The starting design is a 63-residue helical minibinder against a bacterial polymerase beta nucleotidyltransferase domain-containing protein.

Starting design: MTEEEIDKKAEEIYEDLQNKMTPEEQKEFLKKNFGLSDEFLEVFAMFPAEQIIIYLRFLLRRR

Target: MEADQAELFIEITSFFNKAKIPYMITGAWSAIFYGRPRASHDIDFVVELYNQDTWRVLEALKELPEDFSVQEEDIREAIKIKSVFNIIHLPTLLKIDIWLLKDEEFDRSRFKRRKQVKILGQLMWMVSAEDTILQKLRWYQMGKIEKHLVDAAFVYQIQQKNLDKKYLVSWAEKLKVLDLLKEIKKIKPEDYY

Computed backbone of the complex, before any changes:
């Protein structure tokens, strides 16, 4: 299970690099990277693509191994409305969610702040620790799934002095999650092990 | 421990894990000293030294 996901990260990021698709790893695996080691089947990327990229992306996707399934119509729609499409790895049935970067101030900010990190000896683009916290707080606010709040708390407390606290507060105010940011400072992550 | 002592200890532990232990010894050391699971060890192996050391500092602070 874990080895299968590592191979998928390598294969998908290699494809993005070859096709010159700007991307970052986000979601569960960003919270794992900066915070609590745990398993997750959720594989999430944000990519920067525009309408004029559609034909180029569809041609590049023909180079993916036949092990991967993706619907051309889903890609066309996702690029048009800045939504999401998925790639299914058929042998494992693992779903890889490809989120289109939105034309919003927070999305532009977090994409600019992405970091190049080494995973399994390969350079990959990763969302920042601060933006991992902020996005998890937004997801908790929308869906009230406790895992997102706990993930944010672990990242906050593990990263500690490495976090730009002024940046976090400023964006937490803009995103209307400042109360949640204060709450994760009080959580004892050990209680959720 | 002071933050400086924690930083130094975390780096020493990481170097010992990489240079002085077999995989079996690494697993036993981490389980014994930090209560870490096999799941942690698999994830741990994927990540760069910087993130591993940051996590070891967190564990040392909790002791």
């Amino acid at each position: 299970m874990e080895a299968d996901q590592a191979e998928l990260f390598i294969e998908i990021t290699s494809f993005f690099n070859k096709a010159k698709i700007p991307y970052m790893i986000t979601g569960a695996w960003s919270a794992i990277f900066y915070g609590r080691p745990r398993a997750s089947h959720d594989i999430d990327f944000v990519v920067e693509l525009y309408n004029q990229d559609t034909w180029r992306v569809l041609e590049a996707l023909k180079e993916l191994p036949e092990d991967f399934s993706v619907q051309e119509e889903d890609i066309r729609e996702a690029i048009k409305i800045k939504s999401v499409f998925n790639i299914i790895h058929l042998p494992t049935l693992l779903k890889i969610d490809i989120w289109l970067l939105k034309d919003e101030e927070f999305d532009r900010s977090r994409f600019k702040r992405r970091k190049q990190v080494k995973i399994l000896g390969q350079l990959m683009w990763m969302v920042s620790a601060e933006d991992t916290i902020l996005q998890k707080l937004r997801w908790y606010q929308m869906g009230k799934i406790e895992k997102h709040l706990v993930d944010a708390a672990f990242v906050y407390q593990i990263q500690q002095k490495n976090l730009d606290k002024k940046y976090l507060v400023s964006w937490a105010e803009k995103l209307k999650v400042l109360d949640l940011l204060k709450e994760i400072k009080k959580i004892k992550p050990e209680d959720y092990y | 421990m002071t933050e400086e002592e924690i930083d130094k200890k975390a780096e020493e532990i990481y170097e010992d894990l990489q240079n002085k232990m077999t995989p079996e010894e690494q697993k036993e050391f981490l389980k014994k000293n930090f209560g870490l699971s096999d799941e942690f060890l698999e994830v741990f192996a994927m990540f760069p030294a910087e993130q591993i050391i940051i996590y070891l500092r967190f564990l040392l602070r909790r002791r």

The binder's third helix and the loop after it lie against target Trp29, Ile32, Phe33, Pro37 and Leu120. Its fourth helix runs past target Phe154, Gln157 and Ile158 toward Glu190. All structures and binding outcomes here are computed, not measured. Residues belong to the binder unless identified as the target's.

Round 1 tries D7K/M46K. Asp7 forms a salt bridge with target Lys161, while Met46 nestles among target Ala6, Trp29 and Leu120, sharing a backbone hydrogen bond with the last. Would these mutations hurt the binder's grip?

Prediction: Yes, they would weaken binding greatly. The variant cannot be placed reliably on the target. One lysine probably faces a like charge and the other a greasy patch, and either could be responsible.

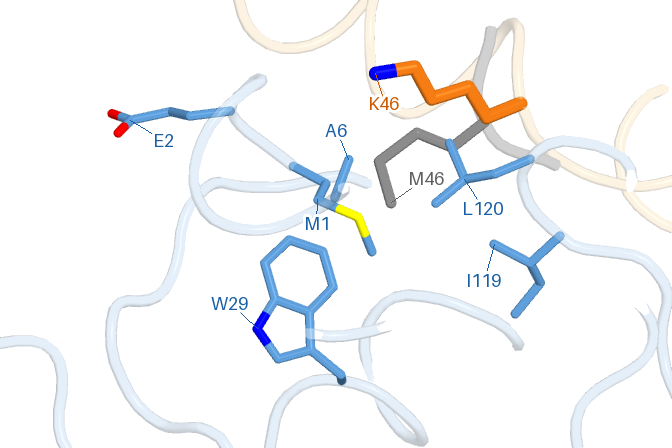
M46K near target Ala6, Trp29 and Leu120, with the old side chain gray, the new one orange and target residues blue. In every panel, a dashed line is a polar contact in that particular model; only those that persist from model to model count as bonds in the text.

Round 2 tries F40W/Y55Q. Both original rings rest on target Pro37, and Tyr55 also touches target Ile158 and hydrogen-bonds to target Tyr193. Is this variant a stronger binder than the running best?

Prediction: No, weaker. Trp40 reaches target Pro37 and Tyr193. Gln55 keeps target Ile158 and bonds to the backbone of target Gly35, but loses the tyrosine's other partners. That loss, or the bulk at 40, may outweigh the gains.

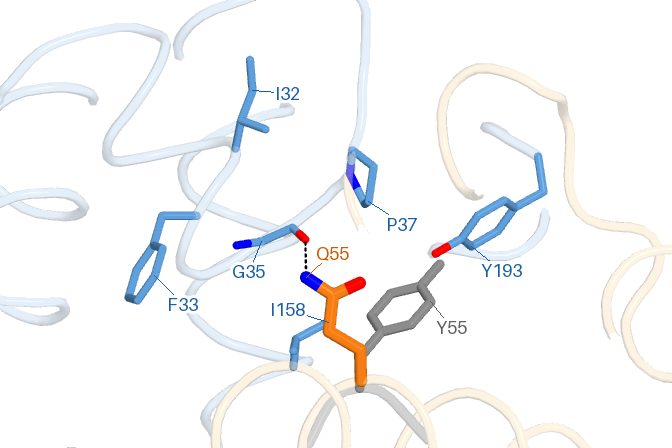
Y55Q beside target Gly35, Pro37, Ile158 and Tyr193.

Round 3 involves Ile54, which leans on target Ile158, and Arg61, which grazes target Gln160. Tighter or looser binding after I54Q/R61L?

Prediction: Neither, really, so the start remains the running best. Gln54 skims target Ile158, Gln159 and Asn162, and Leu61 finds no lasting partner. Neither original side chain seems essential.

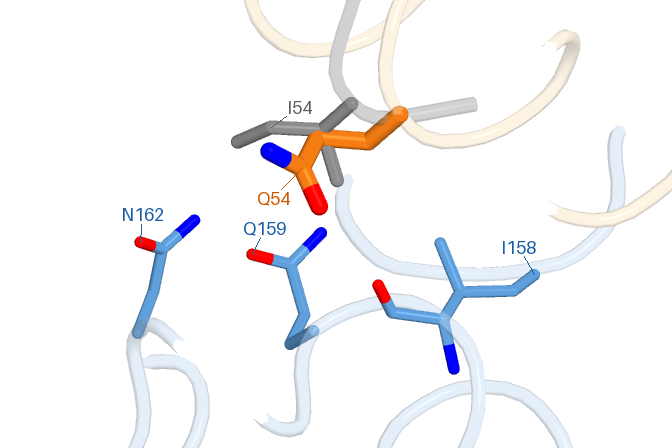
I54Q beside target Ile158, Gln159 and Asn162.

Round 4 tries F40E/V43I in the third helix, where Phe40 and Val43 both touch target Pro37. Which better describes the variant: a stronger binder than the running best, or a weaker one?

Prediction: A stronger binder, and both mutations carry forward. Glu40 still touches target Pro37 and adds a salt bridge with target Arg36. Ile43, one carbon larger than valine, spreads across target Trp29, Pro37, Arg38 and Ala39. Charge pairing and fuller packing may both help, though their shares cannot be separated.

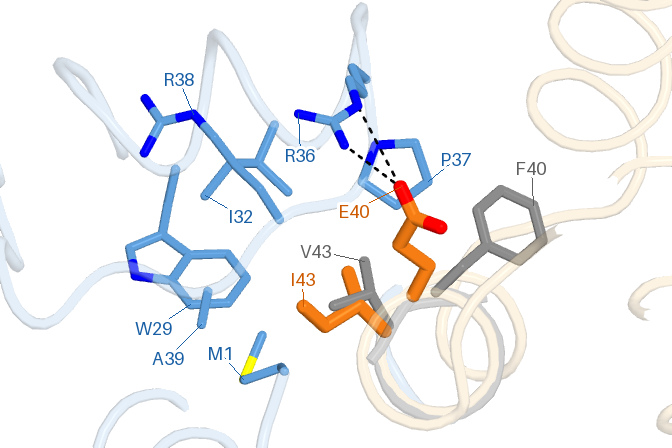
F40E/V43I among target Trp29, Arg36, Pro37, Arg38 and Ala39.

Round 5 tries I54L/F58Y in the fourth helix. Ile54 now contacts target Ile158 and Gln159, and Phe58 lies against target Phe154, Gln157 and Ile158. What is the call: keep, cut, or indifferent?

Prediction: Indifferent; modelled binding is flat, and neither mutation is adopted. Tyr58 preserves the ring's contacts and hydrogen-bonds to target Glu190, while Leu54 makes only glancing contact. The site appears to accept either ring.

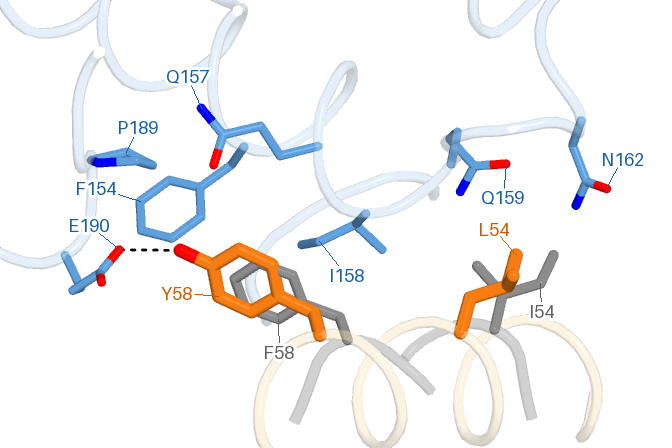
I54L/F58Y near target Phe154, Gln157, Ile158 and Glu190.

Round 6 tries L41I/R63Q. Neither Leu41, in the third helix, nor Arg63, at the chain's end, consistently touches the target. Does the variant retain, exceed, or fall short of the binding of the running best?

Prediction: It exceeds it and becomes the running best. The new side chains also lack stable target contacts. Elsewhere, Met46 regains contact with target Trp29 and Gln51 meets target Tyr34. A subtle shift in seating is possible, but the mutated residues' own contacts do not explain the gain.

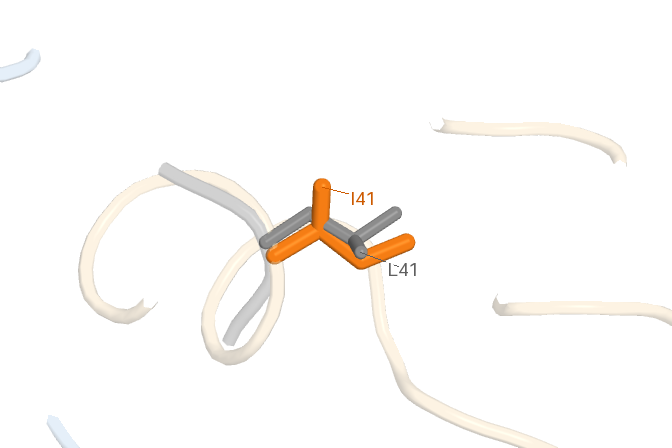
L41I, with no target residue near enough to draw.

Round 7 tries F47L/I54A. Phe47, in the loop, covers target Ile32 and Phe33, and Ile54 meets target Ile158 and Gln159. Would these smaller side chains hurt the binder's grip?

Prediction: No, binding should hold steady, and the running best stands. Leu47 keeps only target Phe33, and Ala54 hardly reaches the surface. Bulk at these two positions seems dispensable.

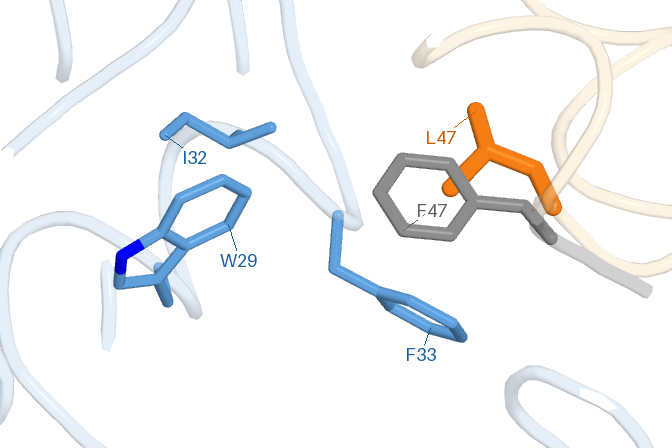
F47L beside target Trp29, Ile32 and Phe33.

Round 8 tries E39D/R62P. Glu39 touches target Ala39, while Arg62 hydrogen-bonds to target Gln157 and forms a salt bridge with target Glu190. Is this variant a stronger binder than the running best?

Prediction: No, weaker. Neither replacement holds a target contact. Proline is the likelier culprit, since it removes the arginine's polar links and lacks the backbone NH that a helix uses for hydrogen bonding.

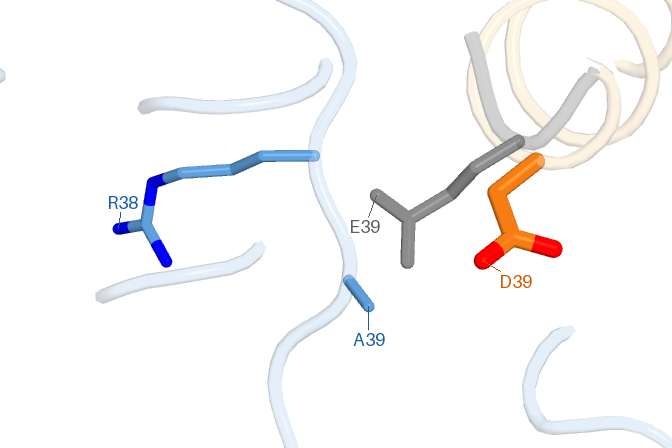
E39D beside target Arg38 and Ala39.

Round 9 involves Ile43, now against target Pro37 and Arg38, and Pro48, against target Phe33. Tighter or looser binding after I43W/P48V?

Prediction: Much looser. Trp43 retains target Pro37 and bonds to the backbone of target Ile32, but Val48 only brushes target Phe33 and Lys118. Met46 and Phe47 lose target Trp29 and Ile32, respectively, and pick up other neighbours. The large indole, the loss of proline's rigidity, or both may displace the loop.

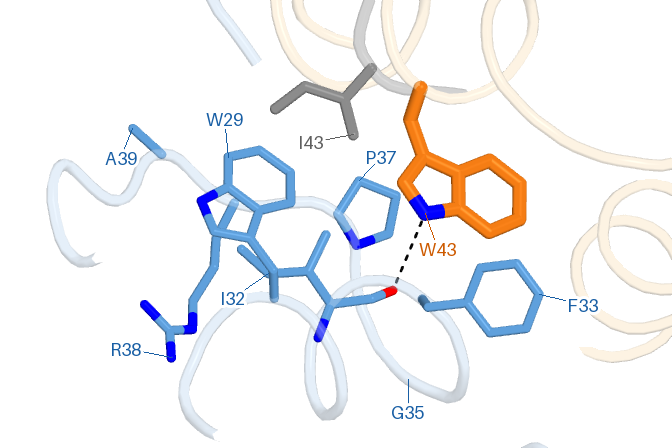
I43W among target Trp29, Ile32, Pro37 and Arg38.

Round 10 tries F44N/F58L. Phe44 just grazes target Pro37, whereas Phe58 sits against target Phe154, Gln157 and Ile158. Is the variant better described as stronger or weaker than the running best?

Prediction: A far weaker binder, with no dependable bound arrangement. Leucine may not replace the broad ring at 58, and polar asparagine may unsettle the packing around 44. This round cannot tell these apart.

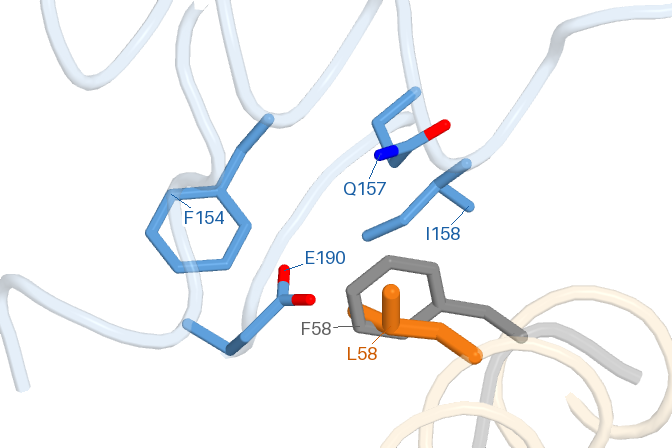
F58L near target Phe154, Gln157 and Ile158.

Round 11 tries M46Q/F47V. Met46 lies against target Trp29 and Leu120, with a backbone hydrogen bond to the latter, and Phe47 covers target Ile32 and Phe33. Keep, cut, or indifferent?

Prediction: Cut; computed binding worsens sharply. Gln46 touches target Met1 and Leu120 and bonds to the former's backbone, but the original hydrogen bond and the contact with target Trp29 are gone. Val47 scarcely reaches target Phe33. Together, the mutations probably leave this hydrophobic patch poorly covered.

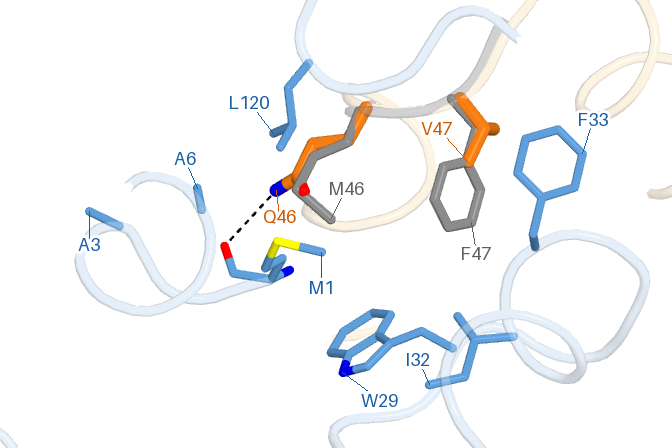
M46Q/F47V among target Met1, Trp29, Ile32, Phe33 and Leu120.

Round 12 tries E39K/F47L. Glu39 rests on target Ala39, and Phe47 on target Ile32 and Phe33. Does the variant retain, exceed, or fall short of the running best's binding?

Prediction: It retains it, and is not carried forward. Lys39 keeps target Ala39 and forms a salt bridge with target Glu2, while Leu47 again holds only target Phe33. A charge pair at the target's presumably mobile chain end may be worth little.

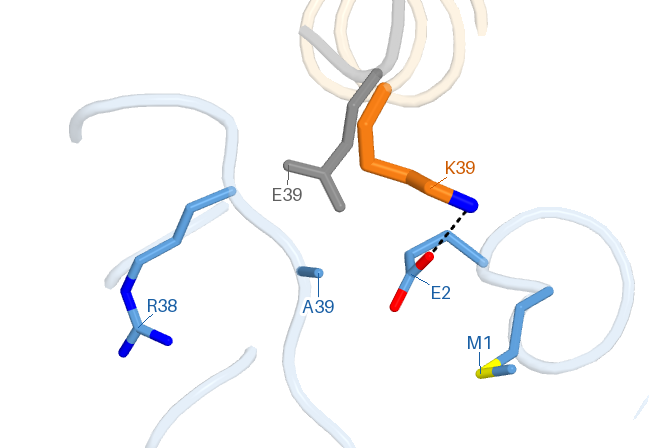
E39K near target Glu2, Arg38 and Ala39.

Round 13 tries I54E/F58D. Ile54 and Phe58 flank target Ile158, the first also touching target Gln159 and the second target Phe154 and Gln157. Would the mutations hurt the binder's grip?

Prediction: Yes, they would weaken binding severely. Glu54 hydrogen-bonds to target Asn162 and Asp58 to target Gln157, but contact with target Phe154 disappears and Arg57 sits near the like-charged target Lys161. The new bonds probably cannot repay the cost of placing charges against a nonpolar surface.

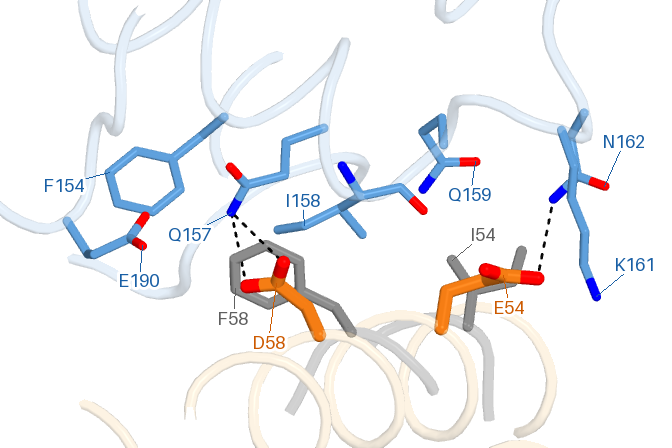
I54E/F58D near target Phe154, Gln157, Ile158 and Asn162.

Round 14 tries E39D/F44L in the third helix. Glu39 contacts target Ala39, and Phe44 only skims target Pro37. Is this variant a stronger binder than the running best?

Prediction: Yes, stronger, and both mutations carry forward. Asp39 has no persistent partner, while Leu44 settles onto target Pro37. Leucine plausibly fits better than the ring while keeping the hydrophobic character that asparagine lacks, although a contribution from Asp39 cannot be excluded.

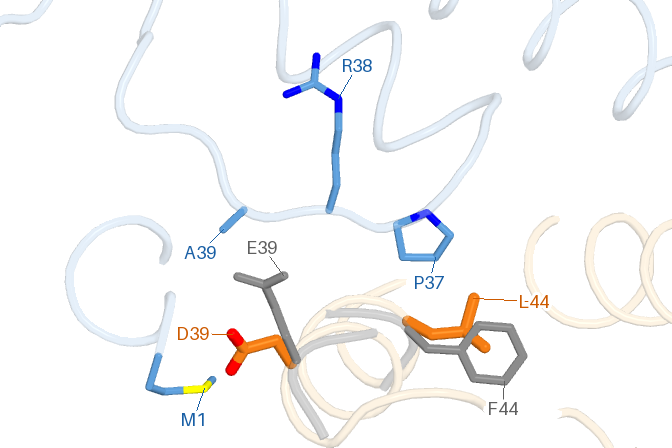
E39D/F44L beside target Pro37, Arg38 and Ala39.

Round 15 involves Phe58, against target Phe154, Gln157 and Ile158, and Arg62, linked to target Gln157 and Glu190. Tighter or looser binding after F58I/R62H?

Prediction: Far looser. Ile58 keeps only target Ile158, and the shorter His62 makes just fleeting contact with the arginine's partners. Ile54 also loses target Gln159. Losing both the ring and the salt bridge likely loosens this end of the helix.

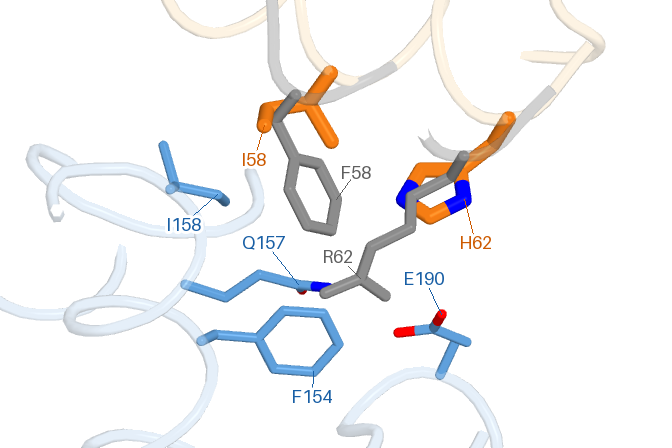
F58I/R62H near target Phe154, Gln157, Ile158 and Glu190.

Round 16 tries F47L/I52V. Phe47 touches target Ile32 and Phe33, while Ile52, in the fourth helix, has no regular target contact. Which describes the variant: stronger than the running best, or weaker?

Prediction: Neither; it should bind equivalently, and the running best is unchanged. Val52 stays out of the interface and Leu47 holds target Phe33. As in rounds 7 and 12, that contact appears sufficient.

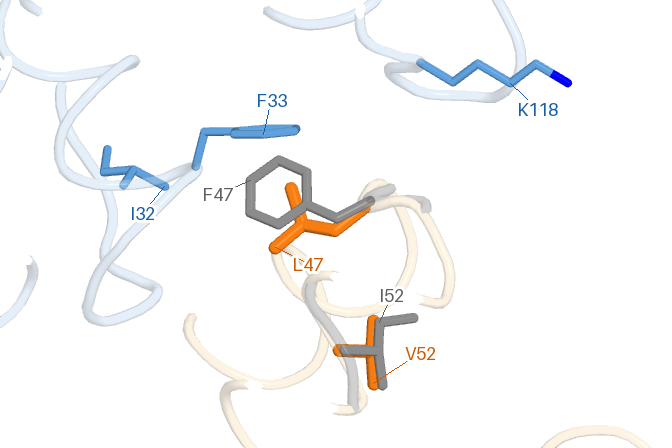
F47L/I52V with target Ile32, Phe33 and Lys118.

Round 17 tries E40Y/Y55W. Glu40 pairs with target Arg36 and touches target Pro37, while Tyr55 spans target Pro37 and Ile158. What is the call: keep, cut, or indifferent?

Prediction: Cut; expected binding drops steeply. Tyr40 lies against target Pro37 and Tyr193 without the salt bridge. Trp55 keeps the old ring's partners, but Phe58 loses target Phe154. The missing charge pair and crowding by tryptophan are both plausible causes.

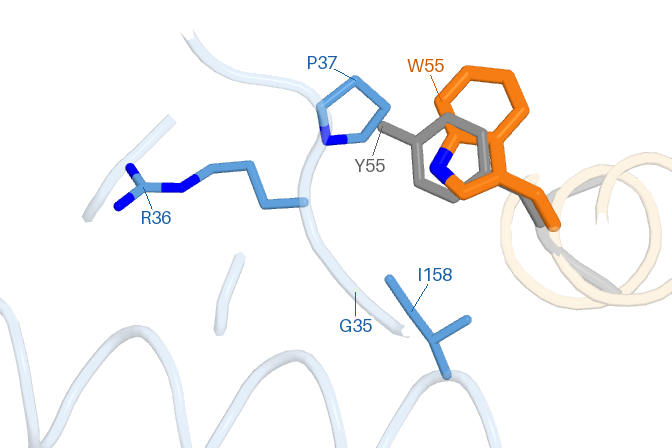
Y55W beside target Gly35, Arg36, Pro37 and Ile158.

The overall best is the round 14 design, which carries E39D/F40E/L41I/V43I/F44L/R63Q. It is predicted to bind far better than the start, with a confidently modelled interface.

Final design: MTEEEIDKKAEEIYEDLQNKMTPEEQKEFLKKNFGLSDDEIEILAMFPAEQIIIYLRFLLRRQ

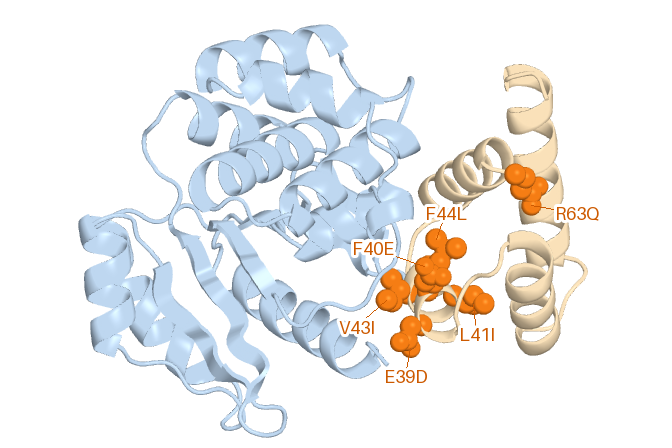
The final complex, with the target pale blue, the binder pale orange and side chains that differ from the start as orange spheres.

The predictions favor a binder that covers two nonpolar areas and pairs charges at their edges. Around target Pro37, they favor medium aliphatic side chains at 43 and 44, with glutamate at 40 facing target Arg36. Met46, phenylalanine or leucine at 47, and Pro48 extend that cover over target Trp29, Leu120 and Phe33. Tyr55 bridges to the second area, around target Phe154 and Ile158, where position 58 suits phenylalanine or tyrosine. Arg62 and Asp7 supply charges opposite target Glu190 and Lys161.

Positions 39, 52 and 61 appear more forgiving, as does 54 with uncharged replacements. Because mutations come in pairs, individual preferences remain inferences. With that limit, the predictions argue against large rings at 40 and 43, polar residues at 44 and 46, replacing Tyr55 or Arg62, and giving up the ring at 58, even for a new hydrogen bond.